Designing a minibinder for a winged helix protein

The target is a winged helix DNA-binding domain-containing protein from Bacillaceae.

Target sequence: MTDKPLNKLNDLIHGKARLGIMSLLMTYGEGDFSFLKDQLGLSDGNLGAHIRKLEEAGYLDVTKLFQNRKPRTLCRLTNEGKDAYADYLATLEEMLYGKERDNHGDKN

Starting binder sequence: SSVKEIAASLREILESGDVEKIKAAVDSLVKIVMETDEDDPDLEVLQLMLLIAVKYQPRAAAQ

Predicted starting complex, target first:
């Protein structure tokens, strides 16, 4: 079990799955569980856990409804989620810009 | 390297302004990121490319 906080990156957005979820929702506006699962290649349990974490942080609005007599889970980013996504991009750009300088060797 | 090829393709797609191509690029980058090992040194750059593709997609007309 890994419960240690990560460095300076937003831990809730850090990582492949949750960043992927937020990226798809930014692009498409909304997505249901089946869409996200297919795009991310995750199990039901894994995707559900990630959605729950994002919802608990206030980044995701989750609407559970019935469509054609079947349950459907519809997800959208909140304004807080969109802001957190933008902040994450800025942080990652800063980290990688510094890494690119290190790859050039010594700074002159 | 494959990262350089992905970046060049993304640049062309973004310059096109083609909404469908940009959405397809986002879809593809999500899959590439999910298939990239957690300790791969390219992971963070691929994540950045994904974020850039999302940021610079054309704003669709309101539905």
């Amino acid at each position: 079990m890994t419960d240690k906080p990560l460095n300076k990156l937003n831990d809730l957005i850090h990582g492949k799955a949750r960043l992927g979820i937020m990226s798809l929702l930014m692009t498409y506006g909304e997505g249901d569980f089946s869409f996200l699962k297919d795009q991310l290649g995750l199990s039901d349990g894994n995707l559900g856990a990630h959605i729950r974490k994002l919802e608990e942080a206030g980044y995701l609005d989750v609407t559970k409804l019935f469509q054609n007599r079947k349950p459907r889970t519809l997800c959208r980013l909140t304004n807080e989620g969109k802001d957190a996504y933008a902040d994450y991009l800025a942080t990652l750009e800063e980290m990688l810009y510094g890494k690119e300088r290190d790859n050039h060797g010594d700074k002159n | 390297s494959s990262v350089k090829e992905i970046a060049a393709s993304l640049r062309e797609i973004l310059e096109s302004g083609d909404v469908e191509k940009i959405k397809a690029a986002v879809d593809s980058l999500v899959k590439i990121v999910m298939e990239t090992d957690e300790d791969d040194p390219d992971l963070e750059v691929l994540q950045l490319m994904l974020l850039i593709a999302v940021k610079y997609q054309p704003r669709a007309a309101a539905q």

All structures and binding effects described here come from computation rather than measurement.

The starting binder is our first reference, the design a candidate must beat. If we change its Lys23 to Val, Val26 to Asn and Glu44 to Val, it is predicted to bind far less strongly. In helix 2, Val23 adds contact with target Tyr28, but polar Asn26 only grazes target Thr27, where valine had packed. In helix 3, Val44 loses target Leu96. Unchanged helix 3 residues also lose contacts, suggesting a generally looser fit.

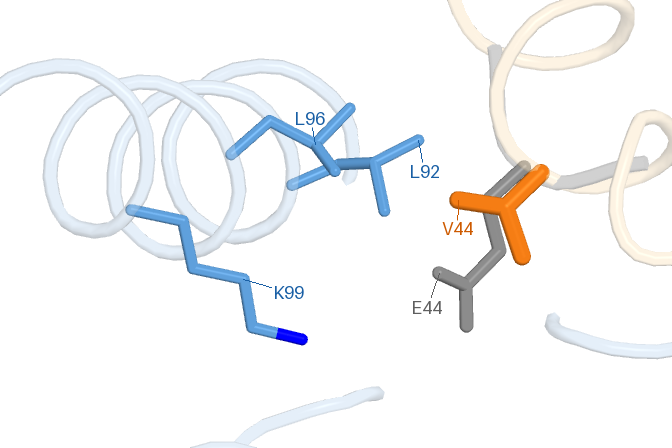
Binder Glu44 to Val, with the old side chain gray, the new one orange, and target Leu92, Leu96 and Lys99 blue. Each close-up shows one of several predicted models, with close polar atoms joined by dashes; the discussion ignores those that don't recur across predictions.

When Lys23 to Arg, Val26 to Ala and Met34 to Lys enter the reference, predicted binding declines sharply. No reliable bound arrangement emerges. Shrinking Val26 and putting a charge where Met34 rested against target Ala17, Leu40 and Leu42 could both cost nonpolar packing.

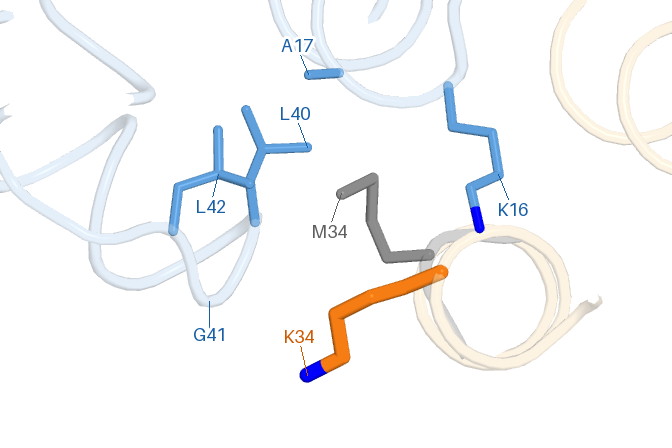
Binder Met34 to Lys near target Lys16, Ala17, Leu40 and Leu42.

Expected affinity after changing Val26 to Ala, Val33 to Glu and Gln57 to Arg is greatly reduced. Originally, Val26 and Gln57 meet target Thr27, and Val33 lies against target Lys16. This candidate cannot be placed with confidence either, so its contacts offer no explanation.

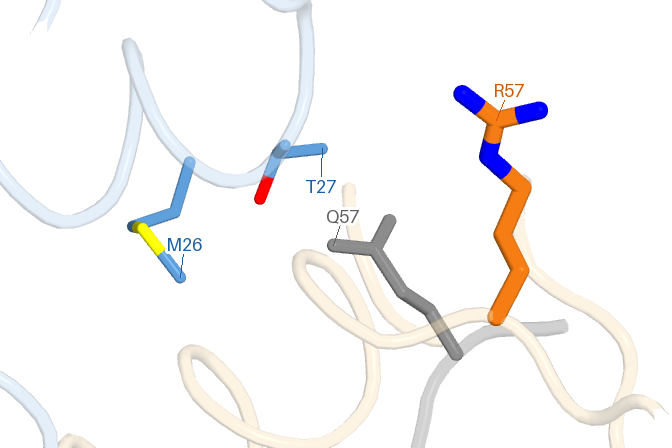
Binder Gln57 to Arg, overlaid on the reference pose, near target Met26 and Thr27.

In silico, changing Asp27 to Ala, Leu48 to Glu and Gln57 to Arg should leave affinity about the same. Ala27 loses the hydrogen bond to target Tyr28, and Glu48 keeps only target Leu96 among its packing partners. New hydrogen bonds, including one from Arg57 to the backbone of target Met26, may compensate.

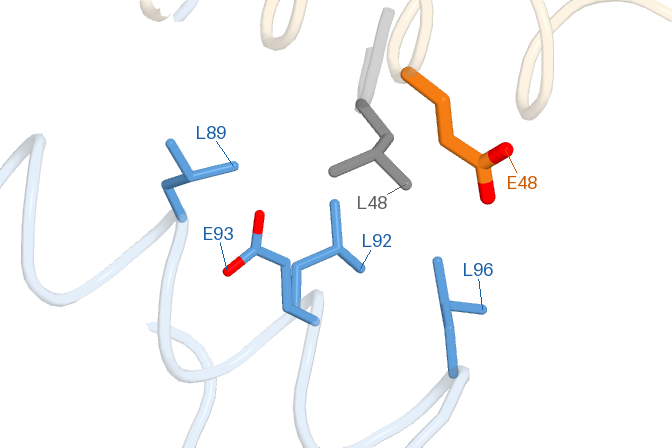
Binder Leu48 to Glu near target Leu92, Glu93 and Leu96.

If we change Lys23 to Tyr, Glu38 to Lys and Leu48 to Tyr, the binder is predicted to bind about as strongly. The larger Tyr48 reaches target Leu89 and Tyr97 and hydrogen-bonds to target Glu93. Meanwhile, loop residue Lys38 nearly loses target Lys16, plausibly through charge repulsion. The reference stays.

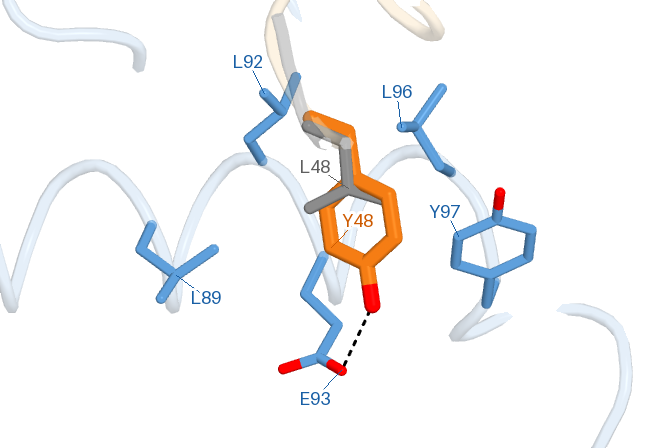
Binder Leu48 to Tyr near target Leu89, Glu93 and Tyr97.

When Asp27 to Glu, Leu51 to Glu and Val54 to Asp are introduced, modelled binding falls steeply. Glu27 preserves the bond to target Tyr28, but the binder shifts. Glu51 abandons the patch formed by target Leu19, Tyr85, Tyr88 and Leu89, while Asp54 lands near the like charge of target Glu93. Carboxylates appear poorly suited to this nonpolar part of helix 3.

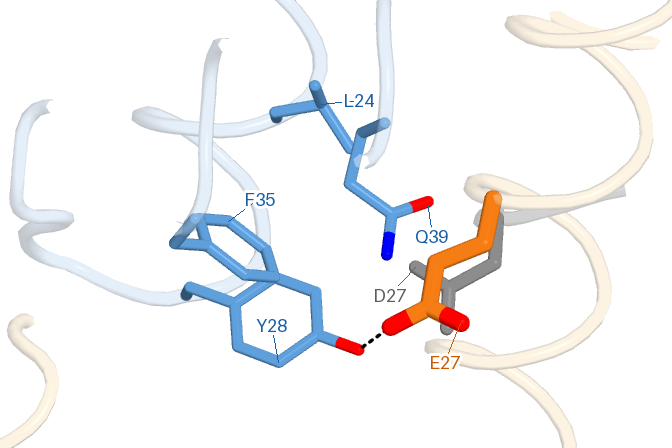
Binder Asp27 to Glu near target Tyr28 and Gln39.

Predicted affinity after changing Glu38 to Asp, Glu44 to Leu and Gln47 to Lys is improved. Asp38 turns simple packing with target Lys16 into a salt bridge. Leu44 gives target Leu96 a nonpolar partner, and Lys47 retains target Leu19 while adding a hydrogen bond to the backbone of target His14. Any of these may help, and all carry forward into the new reference.

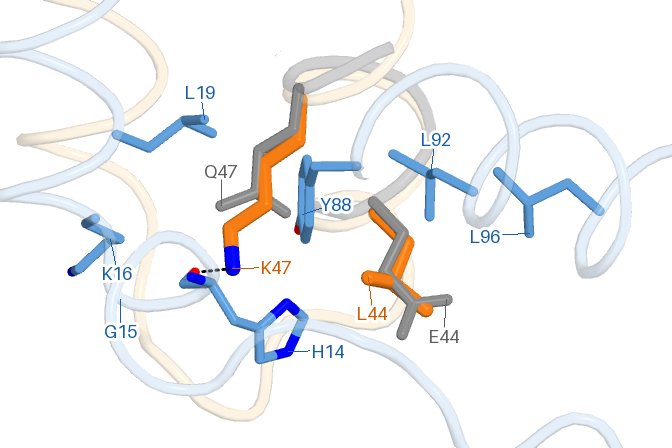
Binder Gln47 to Lys and Glu44 to Leu near target His14, Leu19 and Leu96.

By computation, changing Met34 to Arg, Leu43 to Ile and Leu48 to Met should lower affinity. Arg34 trades packing against target Ala17 and Leu42 for hydrogen bonds to target Lys16 and Leu40. Ile43 scarcely reaches target Lys16, and Met48 exchanges target Tyr97 for Leu89 and Glu93. These mixed effects identify no single cause.

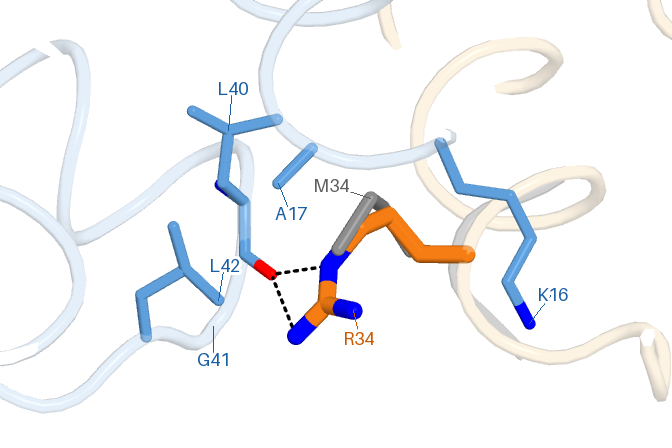
Binder Met34 to Arg near target Lys16, Leu40 and Leu42.

If we change Lys23 to His, Val30 to Ala and Lys47 to Gln, weaker binding is expected. His23 keeps the same partners, but the small Ala30 no longer reaches target Leu24, and Gln47 gives up the bond to target His14. Either loss could explain the decline.

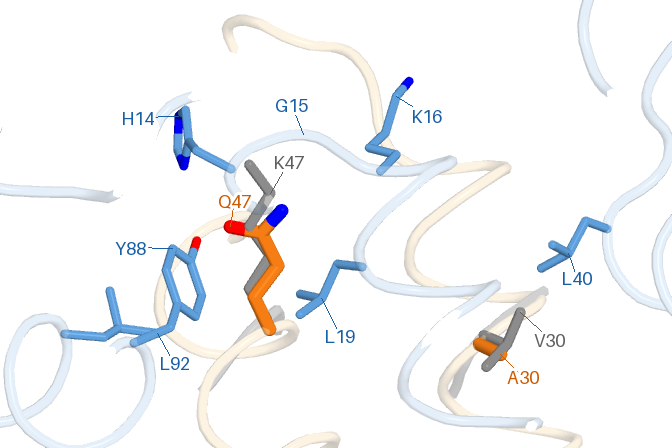
Binder Lys47 to Gln and Val30 to Ala near target His14, Leu19 and Leu40.

When the reference receives Val33 to Ala, Leu48 to Arg and Val54 to Met, predicted binding declines. Ala33 only brushes target Lys16, Arg48 loses target Leu92 and Tyr97, and Met54 swaps target Met26 for Leu89. Binder Leu51 also leaves target Tyr85 and Tyr88. A new salt bridge between binder Lys55 and target Glu93 apparently cannot replace this packing.

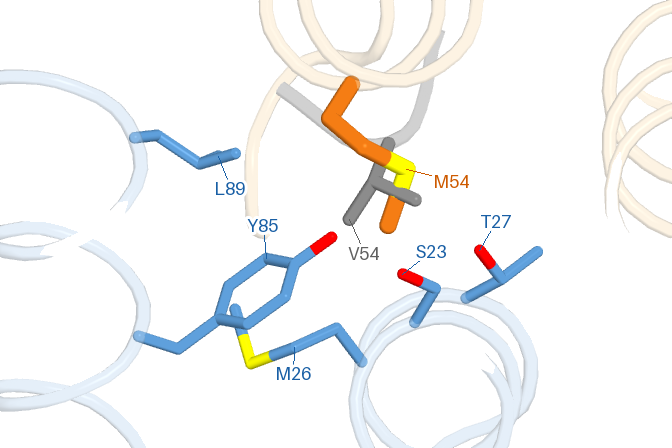
Binder Val54 to Met near target Ser23, Met26, Tyr85 and Leu89.

Computed affinity after changing Val26 to Thr, Lys31 to Leu and Leu43 to Val is reduced. Thr26 still meets target Thr27, and position 31 remains peripheral. The shorter Val43 loses target Lys16, and binder Asp38 loses its salt bridge, so a weaker hold on that lysine may be responsible.

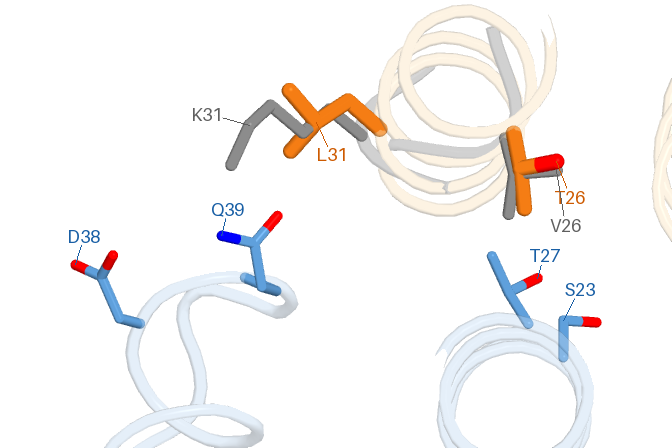
Binder Val26 to Thr and Lys31 to Leu near target Thr27 and Gln39.

In silico, changing Val26 to Pro, Asp37 to Gly and Lys47 to Gln should lower affinity greatly. There is no dependable complex to inspect. Proline may distort helix 2, glycine may loosen the loop, and glutamine probably forfeits the bond to target His14 again.

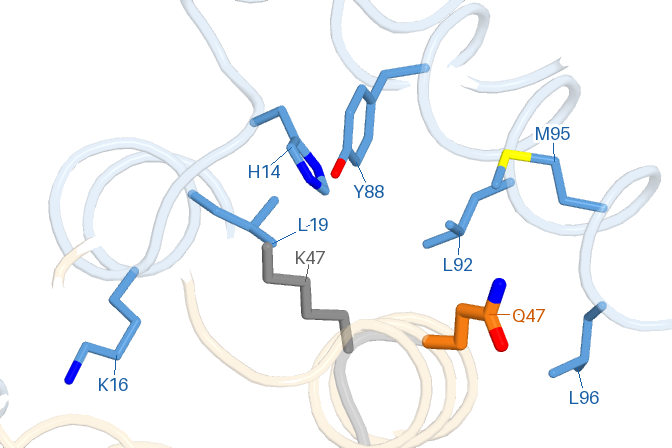
Binder Lys47 to Gln near target His14, Leu19 and Tyr88.

If we change Met34 to Phe, Thr36 to Phe and Lys55 to Ile, the candidate is predicted to bind less strongly. Both phenylalanines make backbone hydrogen bonds with target Lys16, and Ile55 adds target Tyr85 and Ala86. However, Phe34 loses target Leu40 and binder Val33 loses target Lys16, perhaps because the rings fit awkwardly around the end of helix 2.

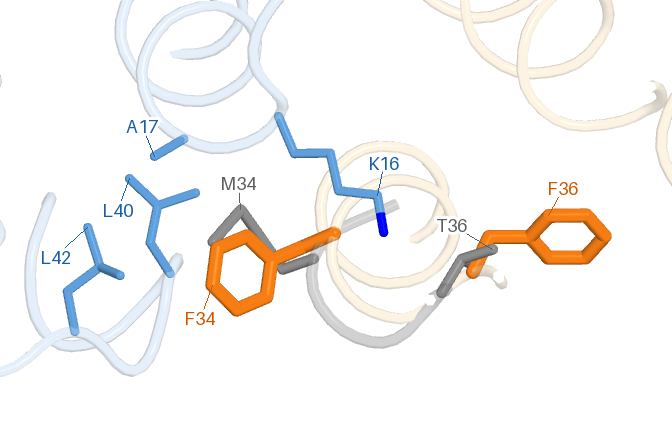
Binder Met34 to Phe and Thr36 to Phe near target Lys16, Ala17 and Leu40.

When Leu43 to Ala, Lys47 to Glu and Gln57 to Met are introduced, modelled binding holds roughly steady. Ala43 loses target Lys16, and Met57 cannot keep glutamine's hydrogen bonds to target Met26 and Thr27. Glu47 bonds to target Tyr88 in place of His14, which may offset those losses.

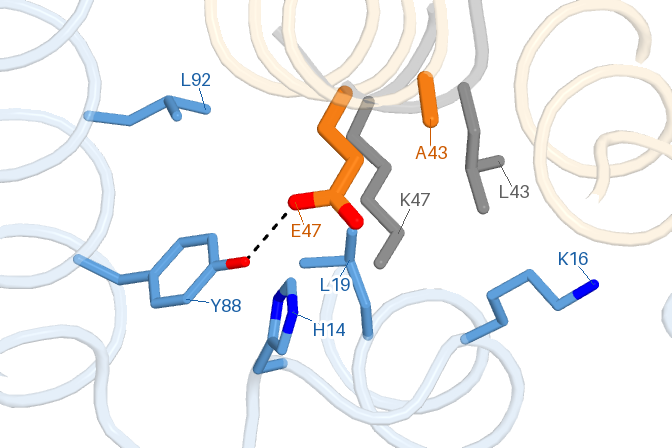
Binder Lys47 to Glu and Leu43 to Ala near target His14, Lys16 and Tyr88.

Expected affinity after changing Lys23 to Leu, Val33 to Ile and Leu51 to Phe is much reduced. Leu23 loses target Thr27, while Ile33 stays against target Lys16. Phe51 keeps target Leu89 but loses Tyr85 and Tyr88, suggesting that its rigid ring fits this patch poorly.

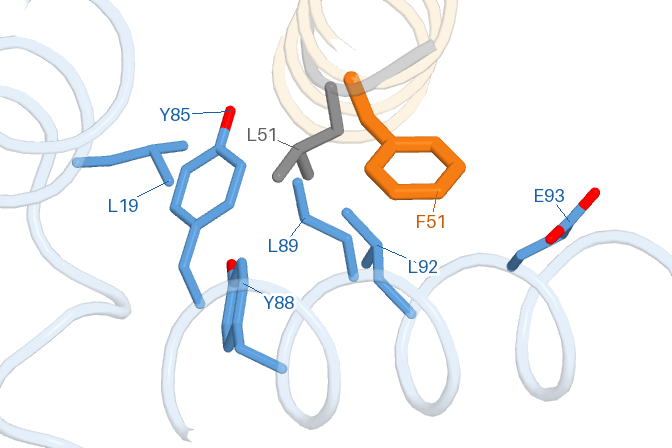
Binder Leu51 to Phe near target Tyr85, Tyr88 and Leu89.

By computation, changing Asp27 to Val, Leu51 to Pro and Gln57 to His should scarcely alter affinity. Val27 and His57 lose hydrogen bonds but still rest against target Tyr28 and Thr27, respectively. Although proline usually disrupts helices, Pro51 retains target Tyr85 and Leu89. A new bond from binder Arg59 to the backbone of target Thr27 may compensate. None of these changes is kept.

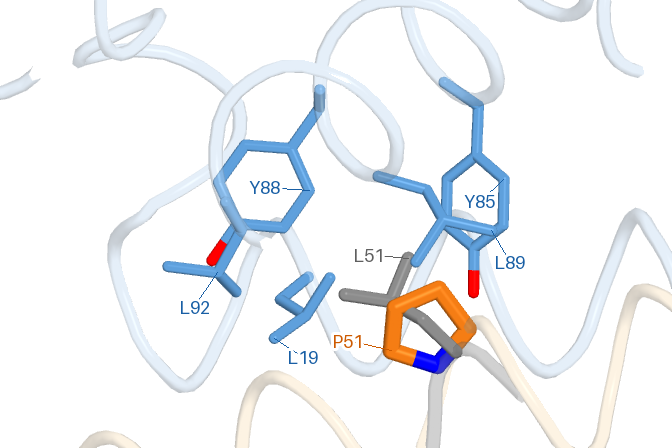
Binder Leu51 to Pro near target Tyr85, Tyr88 and Leu89.

If we change Met34 to Arg, Gln57 to His and Pro58 to Leu, stronger binding is predicted. Arg34 gives up some packing but hydrogen-bonds to target Lys16 and the backbone of target Gln39. His57 again keeps only its packing against target Thr27. Leu58 reaches target Met26, whereas proline made no lasting contact. Arg34 and His57 each appeared earlier without a gain, so this nonpolar contact is a plausible contributor, though it is never tested alone. All three changes are kept.

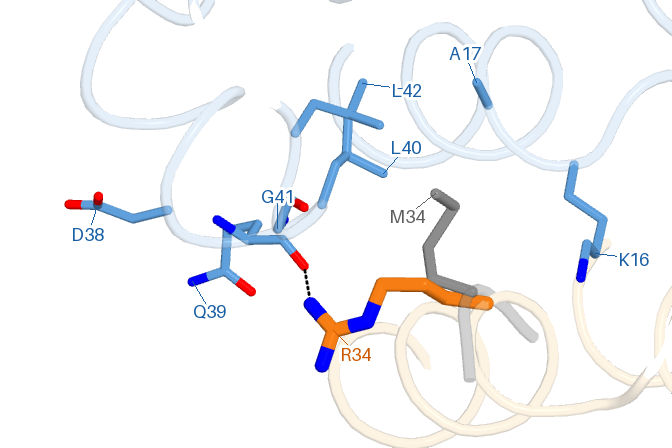
Binder Met34 to Arg near target Lys16, Gln39 and Leu40.

This last candidate is the best overall and is predicted to bind far more strongly than the start, with a confidently modelled interface. It carries Arg34, Asp38, Leu44, Lys47, His57 and Leu58.

Final binder sequence: SSVKEIAASLREILESGDVEKIKAAVDSLVKIVRETDDDDPDLLVLKLMLLIAVKYHLRAAAQ

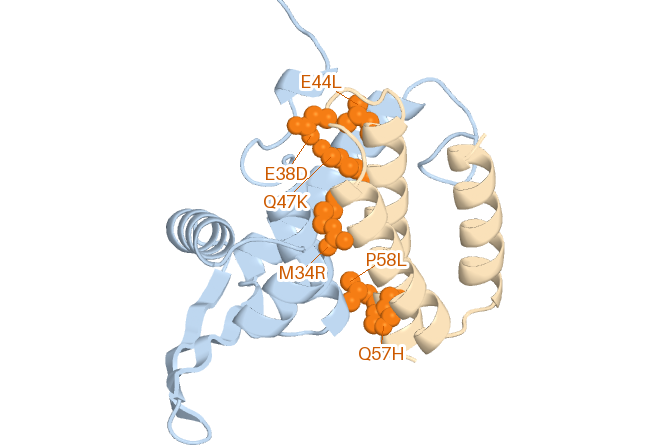
The final complex, with the target pale blue, the binder pale orange and side chains that differ from the start as orange spheres.

Because changes always come in groups, preferences at single positions are inferences. The predictions favor an aliphatic face on binder helix 3: Leu44 and Leu48 against the target stretch from Leu92 to Tyr97, Leu50 against target Leu19 and Ser23, Leu51 against target Tyr85, Tyr88 and Leu89, and Val54 and Leu58 around target Met26. On helix 2, they favor compact valines at 26, 30 and 33, facing target Thr27, Leu24 and Lys16. Every candidate replacing one of these valines fares worse.

Around this core, the predictions favor polar partners: binder Asp38 for target Lys16, and a side chain at 47 that reaches a hydrogen-bond partner, as lysine does with target His14. Binder positions 27, 48 and 57 accept several chemistries, while the effects of Arg34 and of shortening Leu43 seem to depend on accompanying changes. The predictions argue against acidic or larger side chains at 51 and 54, and against giving up core packing to gain contacts at the rim.